# Nanobody variants against CS7.4 from Roseomonas

Target, CS7.4: MERLTGRVIWYQPAKSYGFIQADDGGPDVMVHVTALRAAGLEGLEKGQRLSFAVEDRGGRRGAVAIRVAEGGAER

Starting nanobody, numbered sequentially along the chain: EVQLVESGGGLVQPGGSLRLSCAASGRAASADVMAWYRQAPGKGRELVAGIVGDDFIIYADSVKGRFTISRDNAKNTLYLQMNSLRPEDTAVYYCVAFLLEPDPDDSDWYGFTSYWGQGTLVTVSS

Folding the sequences together gives this model.
Amino acid sequence: MERLTGRVIWYQPAKSYGFIQADDGGPDVMVHVTALRAAGLEGLEKGQRLSFAVEDRGGRRGAVAIRVAEGGAER
Amino acid sequence: EVQLVESGGGLVQPGGSLRLSCAASGRAASADVMAWYRQAPGKGRELVAGIVGDDFIIYADSVKGRFTISRDNAKNTLYLQMNSLRPEDTAVYYCVAFLLEPDPDDSDWYGFTSYWGQGTLVTVSS
């Protein structure tokens, strides 16, 4: 399964999903709260860096296997 | 079946305005997210503006304060008012509808089906 890296464009807790801009210039990828909970996360913040895989199930595309990318420290 | 029809593109001078419209029909009319994406020559597609439901609006930083997205749910129509246009806004603009759909065999998995219009060209040039 191909893994990508990207950053969060937006995440809306009230809707339980958001979108990730993939670094490879491909289509934006949706992420649902159920995939976040599977990774031990409760939500996301705009600009947050992630690594993830993309699943396509019957024409529906979503991010899975989410990990927060380790980046430079920020206060 | 045609599900998204954009209109309103054209040639405009810098500083000018255009209003794009997108009529949604079929499954696209019940979309969870409606958005405008654009693709400039030699570049990938990028989010310009989106509406999540009826009450959460997203803009790309490059268009904040100049573009306004809106939706008329009774008419299933998405709009983009583009003001203070710049040459770098030149692109094909796509209306996009995203439908959140669970996997019927896995209630813990969700993904989006997307529907894209054919695009409308906006050219900003002197």

All structures and outcomes here are computed predictions, and no binding was measured.

## 1. Positions 53, 106 and 111

The first variant changed the binder's glycine 53 to tyrosine, aspartate 106 to asparagine and glycine 111 to leucine. Gly53 had grazed target Lys15, Asp106 had formed a salt bridge with target Arg57, and Gly111 had brushed target Met30 and the Arg60 to Gly62 stretch.

The modelled interface deteriorated sharply. Tyr53 met target Lys15 and Leu111 lay against target Arg57, Arg60 and Arg61, but Asn106 held no steady contact. Losses elsewhere included the hydrogen bond from binder Trp109 to target Glu55, suggesting that the added bulk disturbed neighbouring interactions.

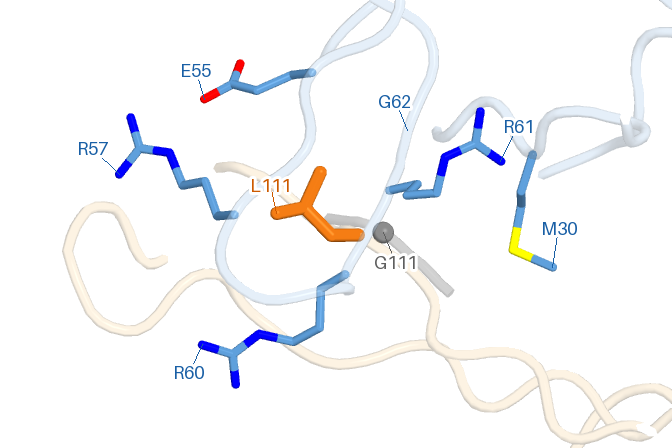
Glycine 111 to leucine near target Met30, Arg57, Arg60 and Arg61, with the old residue gray, the new one orange and target residues blue. Only one of the repeated predictions is pictured each time, with dashes for its possible hydrogen bonds; the discussion ignores those that don't recur across predictions.

## 2. Positions 56, 98 and 111

The starting design, still the incumbent, next received phenylalanine 56 to threonine, phenylalanine 98 to tyrosine and glycine 111 to isoleucine. Phe56 had rested on target Gln12 and Phe98 on target Phe19, while Gly111 lay near target Arg60.

These substitutions were predicted to destabilize the complex severely, and no reliable binding pose emerged. A branched residue may fit poorly at 111, but there were no dependable contacts to test that idea.

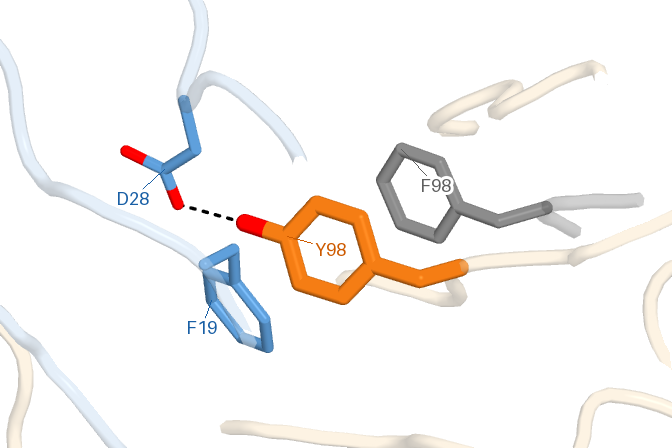
Phenylalanine 98 to tyrosine, with target Phe19 and Asp28.

## 3. Positions 58, 98 and 108

This variant combined isoleucine 58 to asparagine, phenylalanine 98 to leucine and aspartate 108 to threonine. Ile58 and Phe98 had leaned on target Trp10 and Phe19 respectively, and Asp108 had made a backbone hydrogen bond with target Thr34.

It underperformed badly in silico. Those contacts all persisted, and Leu98 also reached target Met30, so the contact pattern did not explain the loss. A polar amide and a leucine may simply have been poorer partners for the target's aromatic rings.

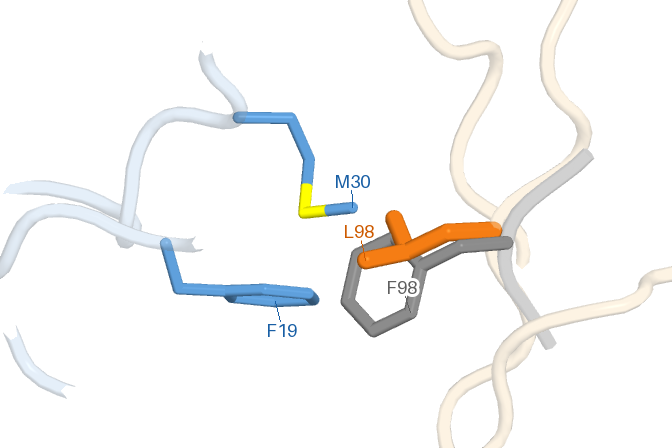
Phenylalanine 98 to leucine, beside target Phe19 and Met30.

## 4. Position 107

The only substitution was serine 107 to proline, at a CDR3 position with no sustained target contact.

The modelled interface was essentially unchanged, and the incumbent stayed. Proline made no steady contact either, and the loop apparently tolerated its restricted backbone without profiting from it.

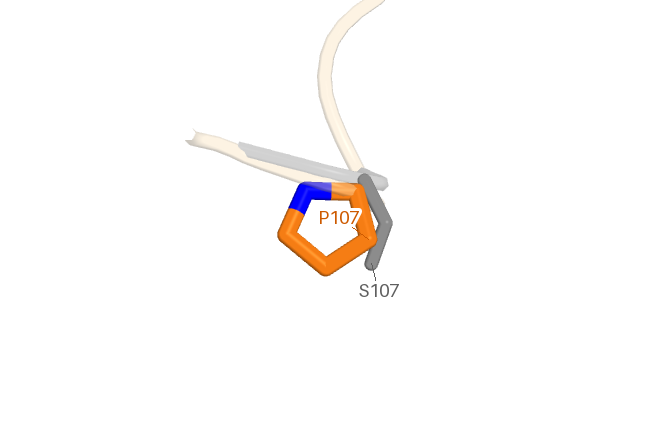
Serine 107 to proline, with no target residue near enough to draw.

## 5. Positions 53, 101 and 113

Here glycine 53 to tyrosine came with glutamate 101 to glutamine and threonine 113 to histidine. Gly53 had just reached target Lys15, Glu101 had lain against target Arg60, and Thr113 had skimmed target Gly59 and Arg60.

The variant was expected to be a weaker binder. Tyr53 packed against target Lys15, Gln101 stayed on target Arg60, and His113 hydrogen-bonded to the backbone of target Gly59. Removing a negative charge beside an arginine, or losing glycine's backbone freedom, may have outweighed the additions.

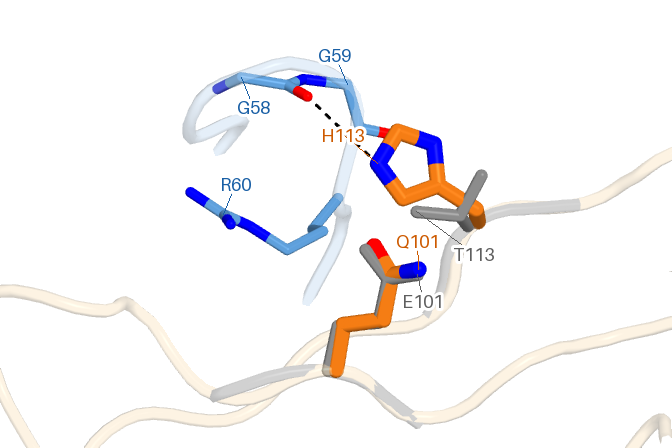
Threonine 113 to histidine and glutamate 101 to glutamine, near target Gly58, Gly59 and Arg60.

## 6. Positions 32, 98 and 112

The substitutions were aspartate 32 to glutamate, phenylalanine 98 to tryptophan and phenylalanine 112 to arginine. Asp32 had brushed target Tyr17, and Phe98 had contacted target Phe19. Phe112 had covered target Tyr17, Phe19 and Met30 while its backbone hydrogen-bonded to that of target Arg61.

A large destabilization was predicted, and the nanobody could not be placed with confidence. Putting a charge on that hydrophobic patch was plausibly costly, and the larger ring at 98 may have crowded it.

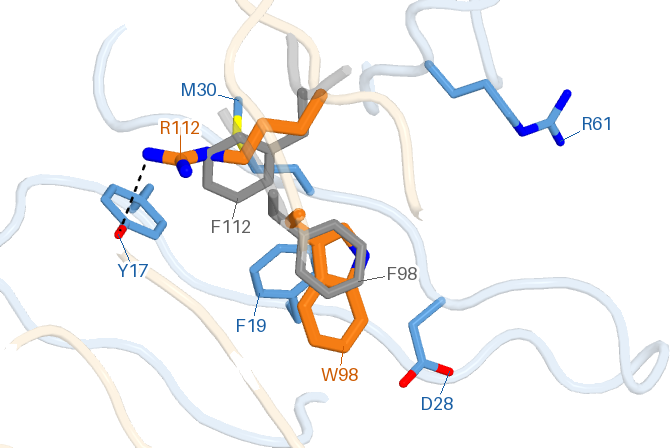
Phenylalanine 112 to arginine and phenylalanine 98 to tryptophan, with target Tyr17, Phe19, Met30 and Arg61.

## 7. Positions 58, 111 and 113

Next came isoleucine 58 to leucine, glycine 111 to glutamine and threonine 113 to tyrosine. Ile58 had sat against target Trp10, whereas Gly111 and Thr113 had made only glancing contacts around target Arg60.

This variant greatly underperformed the incumbent in silico, and its pose was uncertain. Like the earlier replacements of Gly111, it suggested little room for a side chain there, although accompanying substitutions confounded each case.

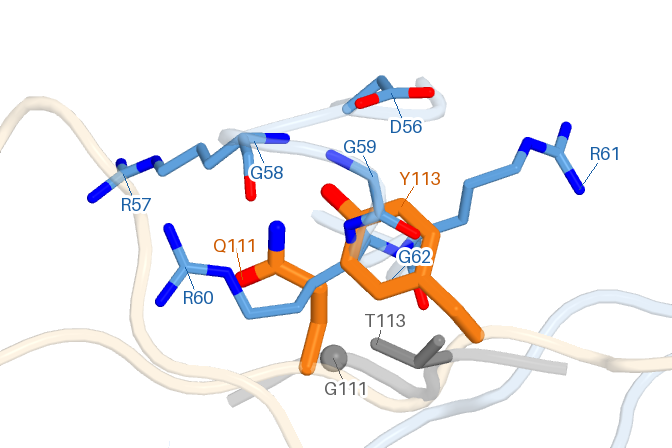
Glycine 111 to glutamine and threonine 113 to tyrosine, laid onto the incumbent's pose beside target Asp56 through Gly62.

## 8. Positions 53, 98 and 112

Glycine 53 to tyrosine was joined by phenylalanine 98 to valine and phenylalanine 112 to tryptophan. Gly53 had bordered target Lys15, and both phenylalanines had touched target Phe19, with Phe112 also on target Tyr17 and Met30.

A much weaker binder was predicted. Tyr53 again met target Lys15, and Val98 still touched target Phe19. Trp112 kept the backbone bond but left the aromatic pair, lying against target Val29, Met30, Arg61 and Gly62. With the smaller valine, that shift probably left the target's rings less well covered.

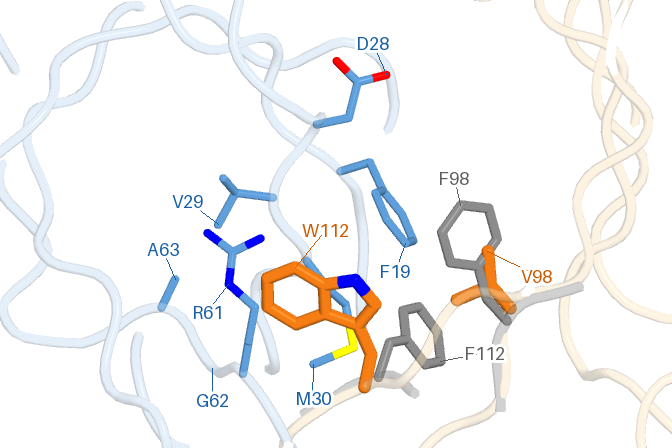
Phenylalanine 112 to tryptophan and phenylalanine 98 to valine, among target Phe19, Val29, Met30, Arg61 and Gly62.

## 9. Position 106

Aspartate 106 to tryptophan was tested alone. In the incumbent, this CDR3 carboxylate paired with target Arg57.

The modelled interface deteriorated. The salt bridge disappeared, and the indole found no lasting contact to replace it. The likeliest reading was that a negative charge served this arginine-rich edge of the target better than hydrophobic bulk.

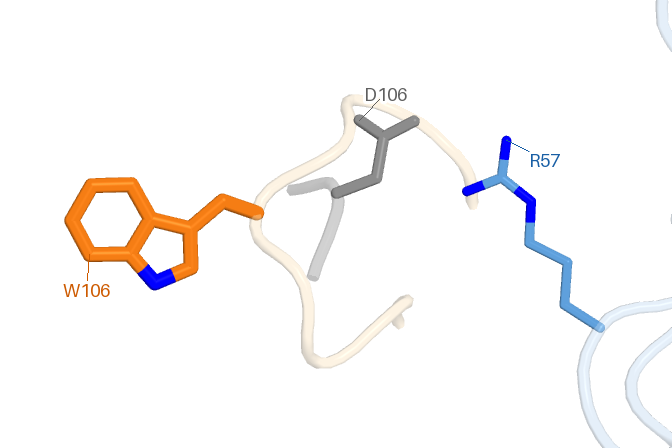
Aspartate 106 to tryptophan, with target Arg57.

## 10. Positions 52, 58 and 106

This variant carried valine 52 to methionine, isoleucine 58 to lysine and aspartate 106 to glutamate. In CDR2, Val52 had nestled against target Trp10, Lys15 and Tyr17, with Ile58 sharing Trp10. Asp106 had paired with target Arg57.

The combination was predicted to destabilize the complex greatly. Glu106 preserved the salt bridge, Met52 contacted target Trp10 and Phe19, and Lys58 left the tryptophan to pair with target Asp28. Binder Tyr37 lost its hold on that aspartate, and binder Phe56 came off target Gln12. Despite new CDR1 contacts, the longer CDR2 side chains seemed to have seated the nanobody less favorably.

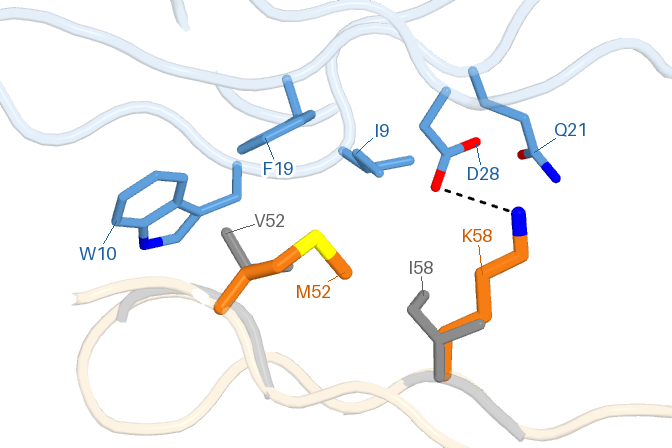
Valine 52 to methionine and isoleucine 58 to lysine near target Trp10, Phe19 and Asp28, with the old binder laid onto the new pose.

## 11. Position 58

A single substitution, isoleucine 58 to methionine, altered a CDR2 partner of target Trp10.

The result was expected to be a weaker binder. Methionine still reached the tryptophan, but binder Phe56 lost its contact with target Gln12. The stiffer, branched isoleucine may have held this part of CDR2 in place better than a flexible chain of similar hydrophobicity.

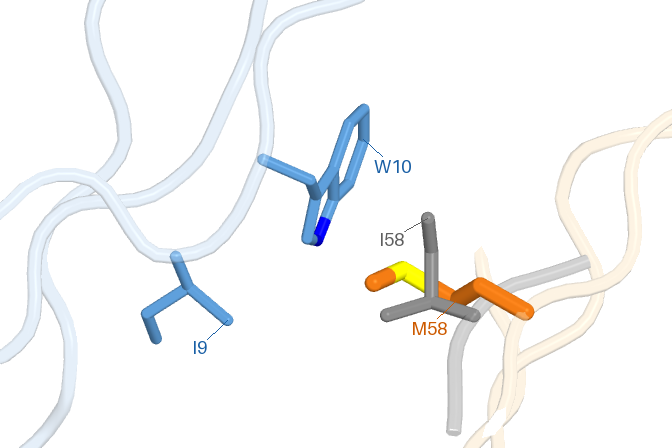
Isoleucine 58 to methionine, beside target Ile9 and Trp10.

## 12. Positions 30, 102 and 109

The substitutions were serine 30 to histidine, proline 102 to serine and tryptophan 109 to phenylalanine. Ser30 in CDR1 had no regular partner, and Pro102 had made a backbone hydrogen bond with target Arg60. Trp109 had packed against target Glu55, Arg57 and Arg60, hydrogen-bonding to the glutamate.

This variant outperformed the starting design in silico and became the incumbent. His30 made no steady contact, and Ser102 kept the backbone bond. Phe109 lost the indole's hydrogen bond but extended its packing to target Gly62 and Val64, while binder Glu101 gained a salt bridge with target Arg60. Either gain could have helped, though no substitution could be credited individually.

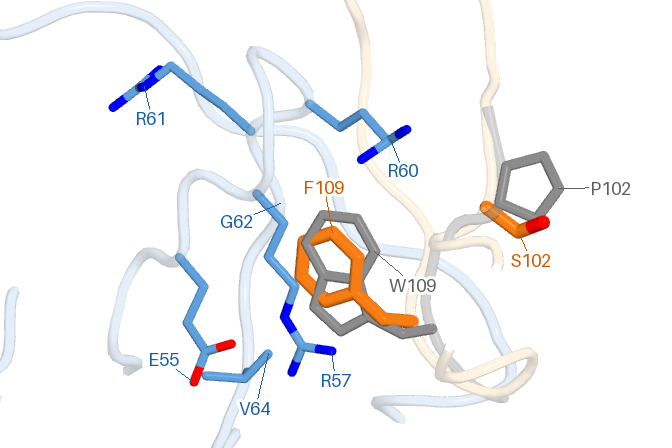
Tryptophan 109 to phenylalanine and proline 102 to serine, with target Glu55, Arg57, Arg60, Gly62 and Val64.

## 13. Positions 102, 109 and 112

Two reversions, serine 102 to proline and phenylalanine 109 to tryptophan, accompanied phenylalanine 112 to alanine. Ser102 had bonded to target Arg60, Phe109 had packed between target Glu55 and Val64, and Phe112 had covered target Tyr17, Phe19 and Met30.

The modelled interface improved, and this variant took over as incumbent. Pro102 only grazed target Arg60, while Trp109 regained its bond to target Glu55. Ala112 retained target Met30 and the backbone bond to target Arg61, and binder Leu100 shifted from target His32 to Met30.

Only His30 and Ala112 now differed from the start. The smaller residue at 112 may have let CDR3 settle more comfortably, although its effect was not isolated.

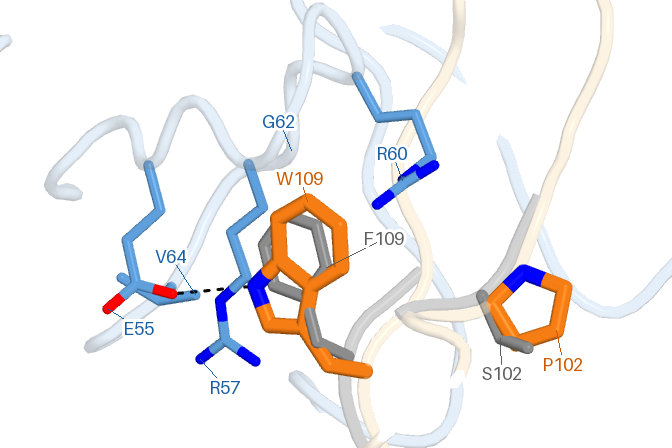
Phenylalanine 109 to tryptophan and serine 102 to proline, near target Glu55, Arg57 and Arg60.

## 14. Position 100

On that background, leucine 100 to isoleucine reshaped a CDR3 side chain that had touched target Tyr17 and Met30.

The substitution was predicted to stabilize the complex and was carried forward. Ile100 kept those partners and added target Phe19. Moving the branch closer to the backbone probably fitted the hydrophobic patch better, perhaps using space vacated by binder Phe112.

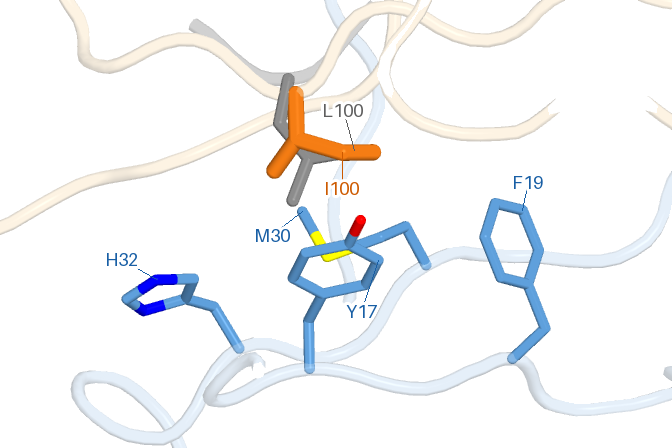
Leucine 100 to isoleucine, with target Tyr17, Phe19, Met30 and His32.

## 15. Positions 102, 109 and 112

Proline 102 to serine and tryptophan 109 to phenylalanine returned, now with alanine 112 to proline. Pro102 had brushed target Arg60, Trp109 had engaged target Glu55, Arg57 and Arg60, and Ala112 had touched target Met30 and bonded to the backbone of target Arg61.

The variant underperformed by a wide margin in silico and gave no trustworthy pose. Because Ser102 and Phe109 had been tolerated in variant 12, suspicion fell on Pro112. Proline lacks an amide hydrogen and constrains the chain, either of which could have broken the backbone pairing.

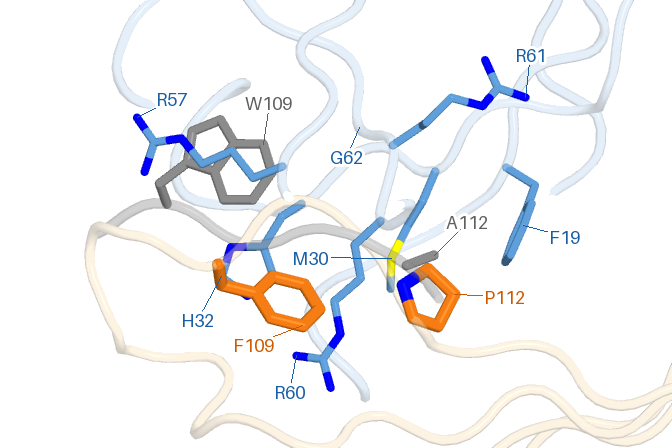
Tryptophan 109 to phenylalanine and alanine 112 to proline, with target Met30, Arg57, Arg60 and Arg61.

## 16. Positions 33, 109 and 110

This variant introduced valine 33 to leucine, tryptophan 109 to aspartate and tyrosine 110 to histidine. Val33 had contacted target Trp10 and Tyr17, Trp109 had lain against target Glu55, Arg57 and Arg60, and Tyr110 had rested on target His32.

It was expected to be a far weaker binder, with no dependable placement on the target. Aspartate would remove a broad packing surface and could repel target Glu55, though the other substitutions may have contributed.

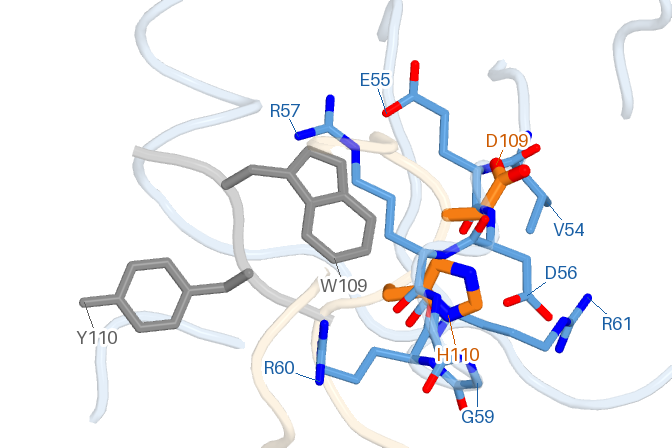
Tryptophan 109 to aspartate and tyrosine 110 to histidine, laid onto the incumbent's pose beside target Val54 through Arg61.

## 17. Positions 33, 109 and 112

Valine 33 to phenylalanine came with tryptophan 109 to tyrosine and alanine 112 to leucine. Val33 had sat on target Trp10 and Tyr17, Trp109 on target Glu55, Arg57 and Arg60, and Ala112 on target Met30.

The modelled interface deteriorated, leaving the incumbent in place. Phe33 and Leu112 both reached target Phe19, and Tyr109 hydrogen-bonded to the target backbone at Glu55, Arg60 and Gly62. However, binder Ile100 lost target Phe19, and binder Asp103 no longer packed against target Arg57. The larger residues at 33 and 112 may have displaced a better-fitting isoleucine.

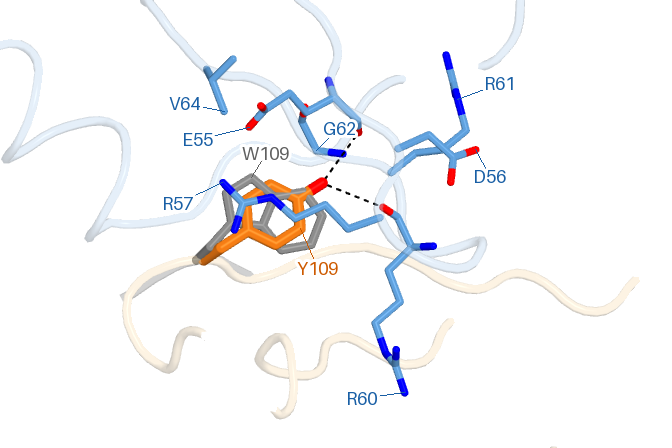
Tryptophan 109 to tyrosine, among target Glu55, Arg57, Arg60, Gly62 and Val64.

## The final design and what the target favors

Variant 14 was the best overall and was expected to be a far stronger binder than the start. It carried serine 30 to histidine, leucine 100 to isoleucine and phenylalanine 112 to alanine.

Final nanobody: EVQLVESGGGLVQPGGSLRLSCAASGRAAHADVMAWYRQAPGKGRELVAGIVGDDFIIYADSVKGRFTISRDNAKNTLYLQMNSLRPEDTAVYYCVAFLIEPDPDDSDWYGATSYWGQGTLVTVSS

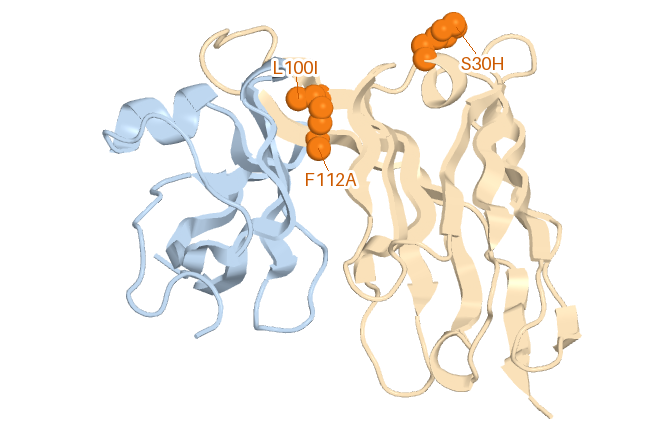
The final complex, with the target pale blue, the binder pale orange and side chains that differ from the start as orange spheres.

The predictions favored closely fitted hydrophobic cover for target Trp10, Tyr17, Phe19 and Met30, supplied by binder Val33, Val52, Ile58, Phe98, Ile100 and Ala112. Single substitutions supported isoleucine over methionine at 58 and over leucine at 100. At 112, a small residue able to pair with the backbone of target Arg61 sufficed. Any contribution from binder His30 was unexplained by contacts.

Around that core, the favored design set acids against the target's bases: binder Asp55 with target Lys15, binder Asp61 with target Lys46, and binder Asp103 and Asp106 with target Arg57. Of these, only Asp106 was tested alone. Aromatic residues completed the rim, with binder Tyr37 on target Asp28, Phe56 near target Gln12, Trp109 on target Glu55 and its neighbouring arginines, and Tyr110 on target His32.

The predictions argued against removing the charge at binder position 106. Less directly, through combined substitutions, they disfavored replacing Gly53, Phe98 or Gly111, putting polar or charged residues on the hydrophobic patch, and placing aspartate at 109 or proline at 112. Added bulk often made new contacts without improving the modelled complex, so fit appeared to matter more than size.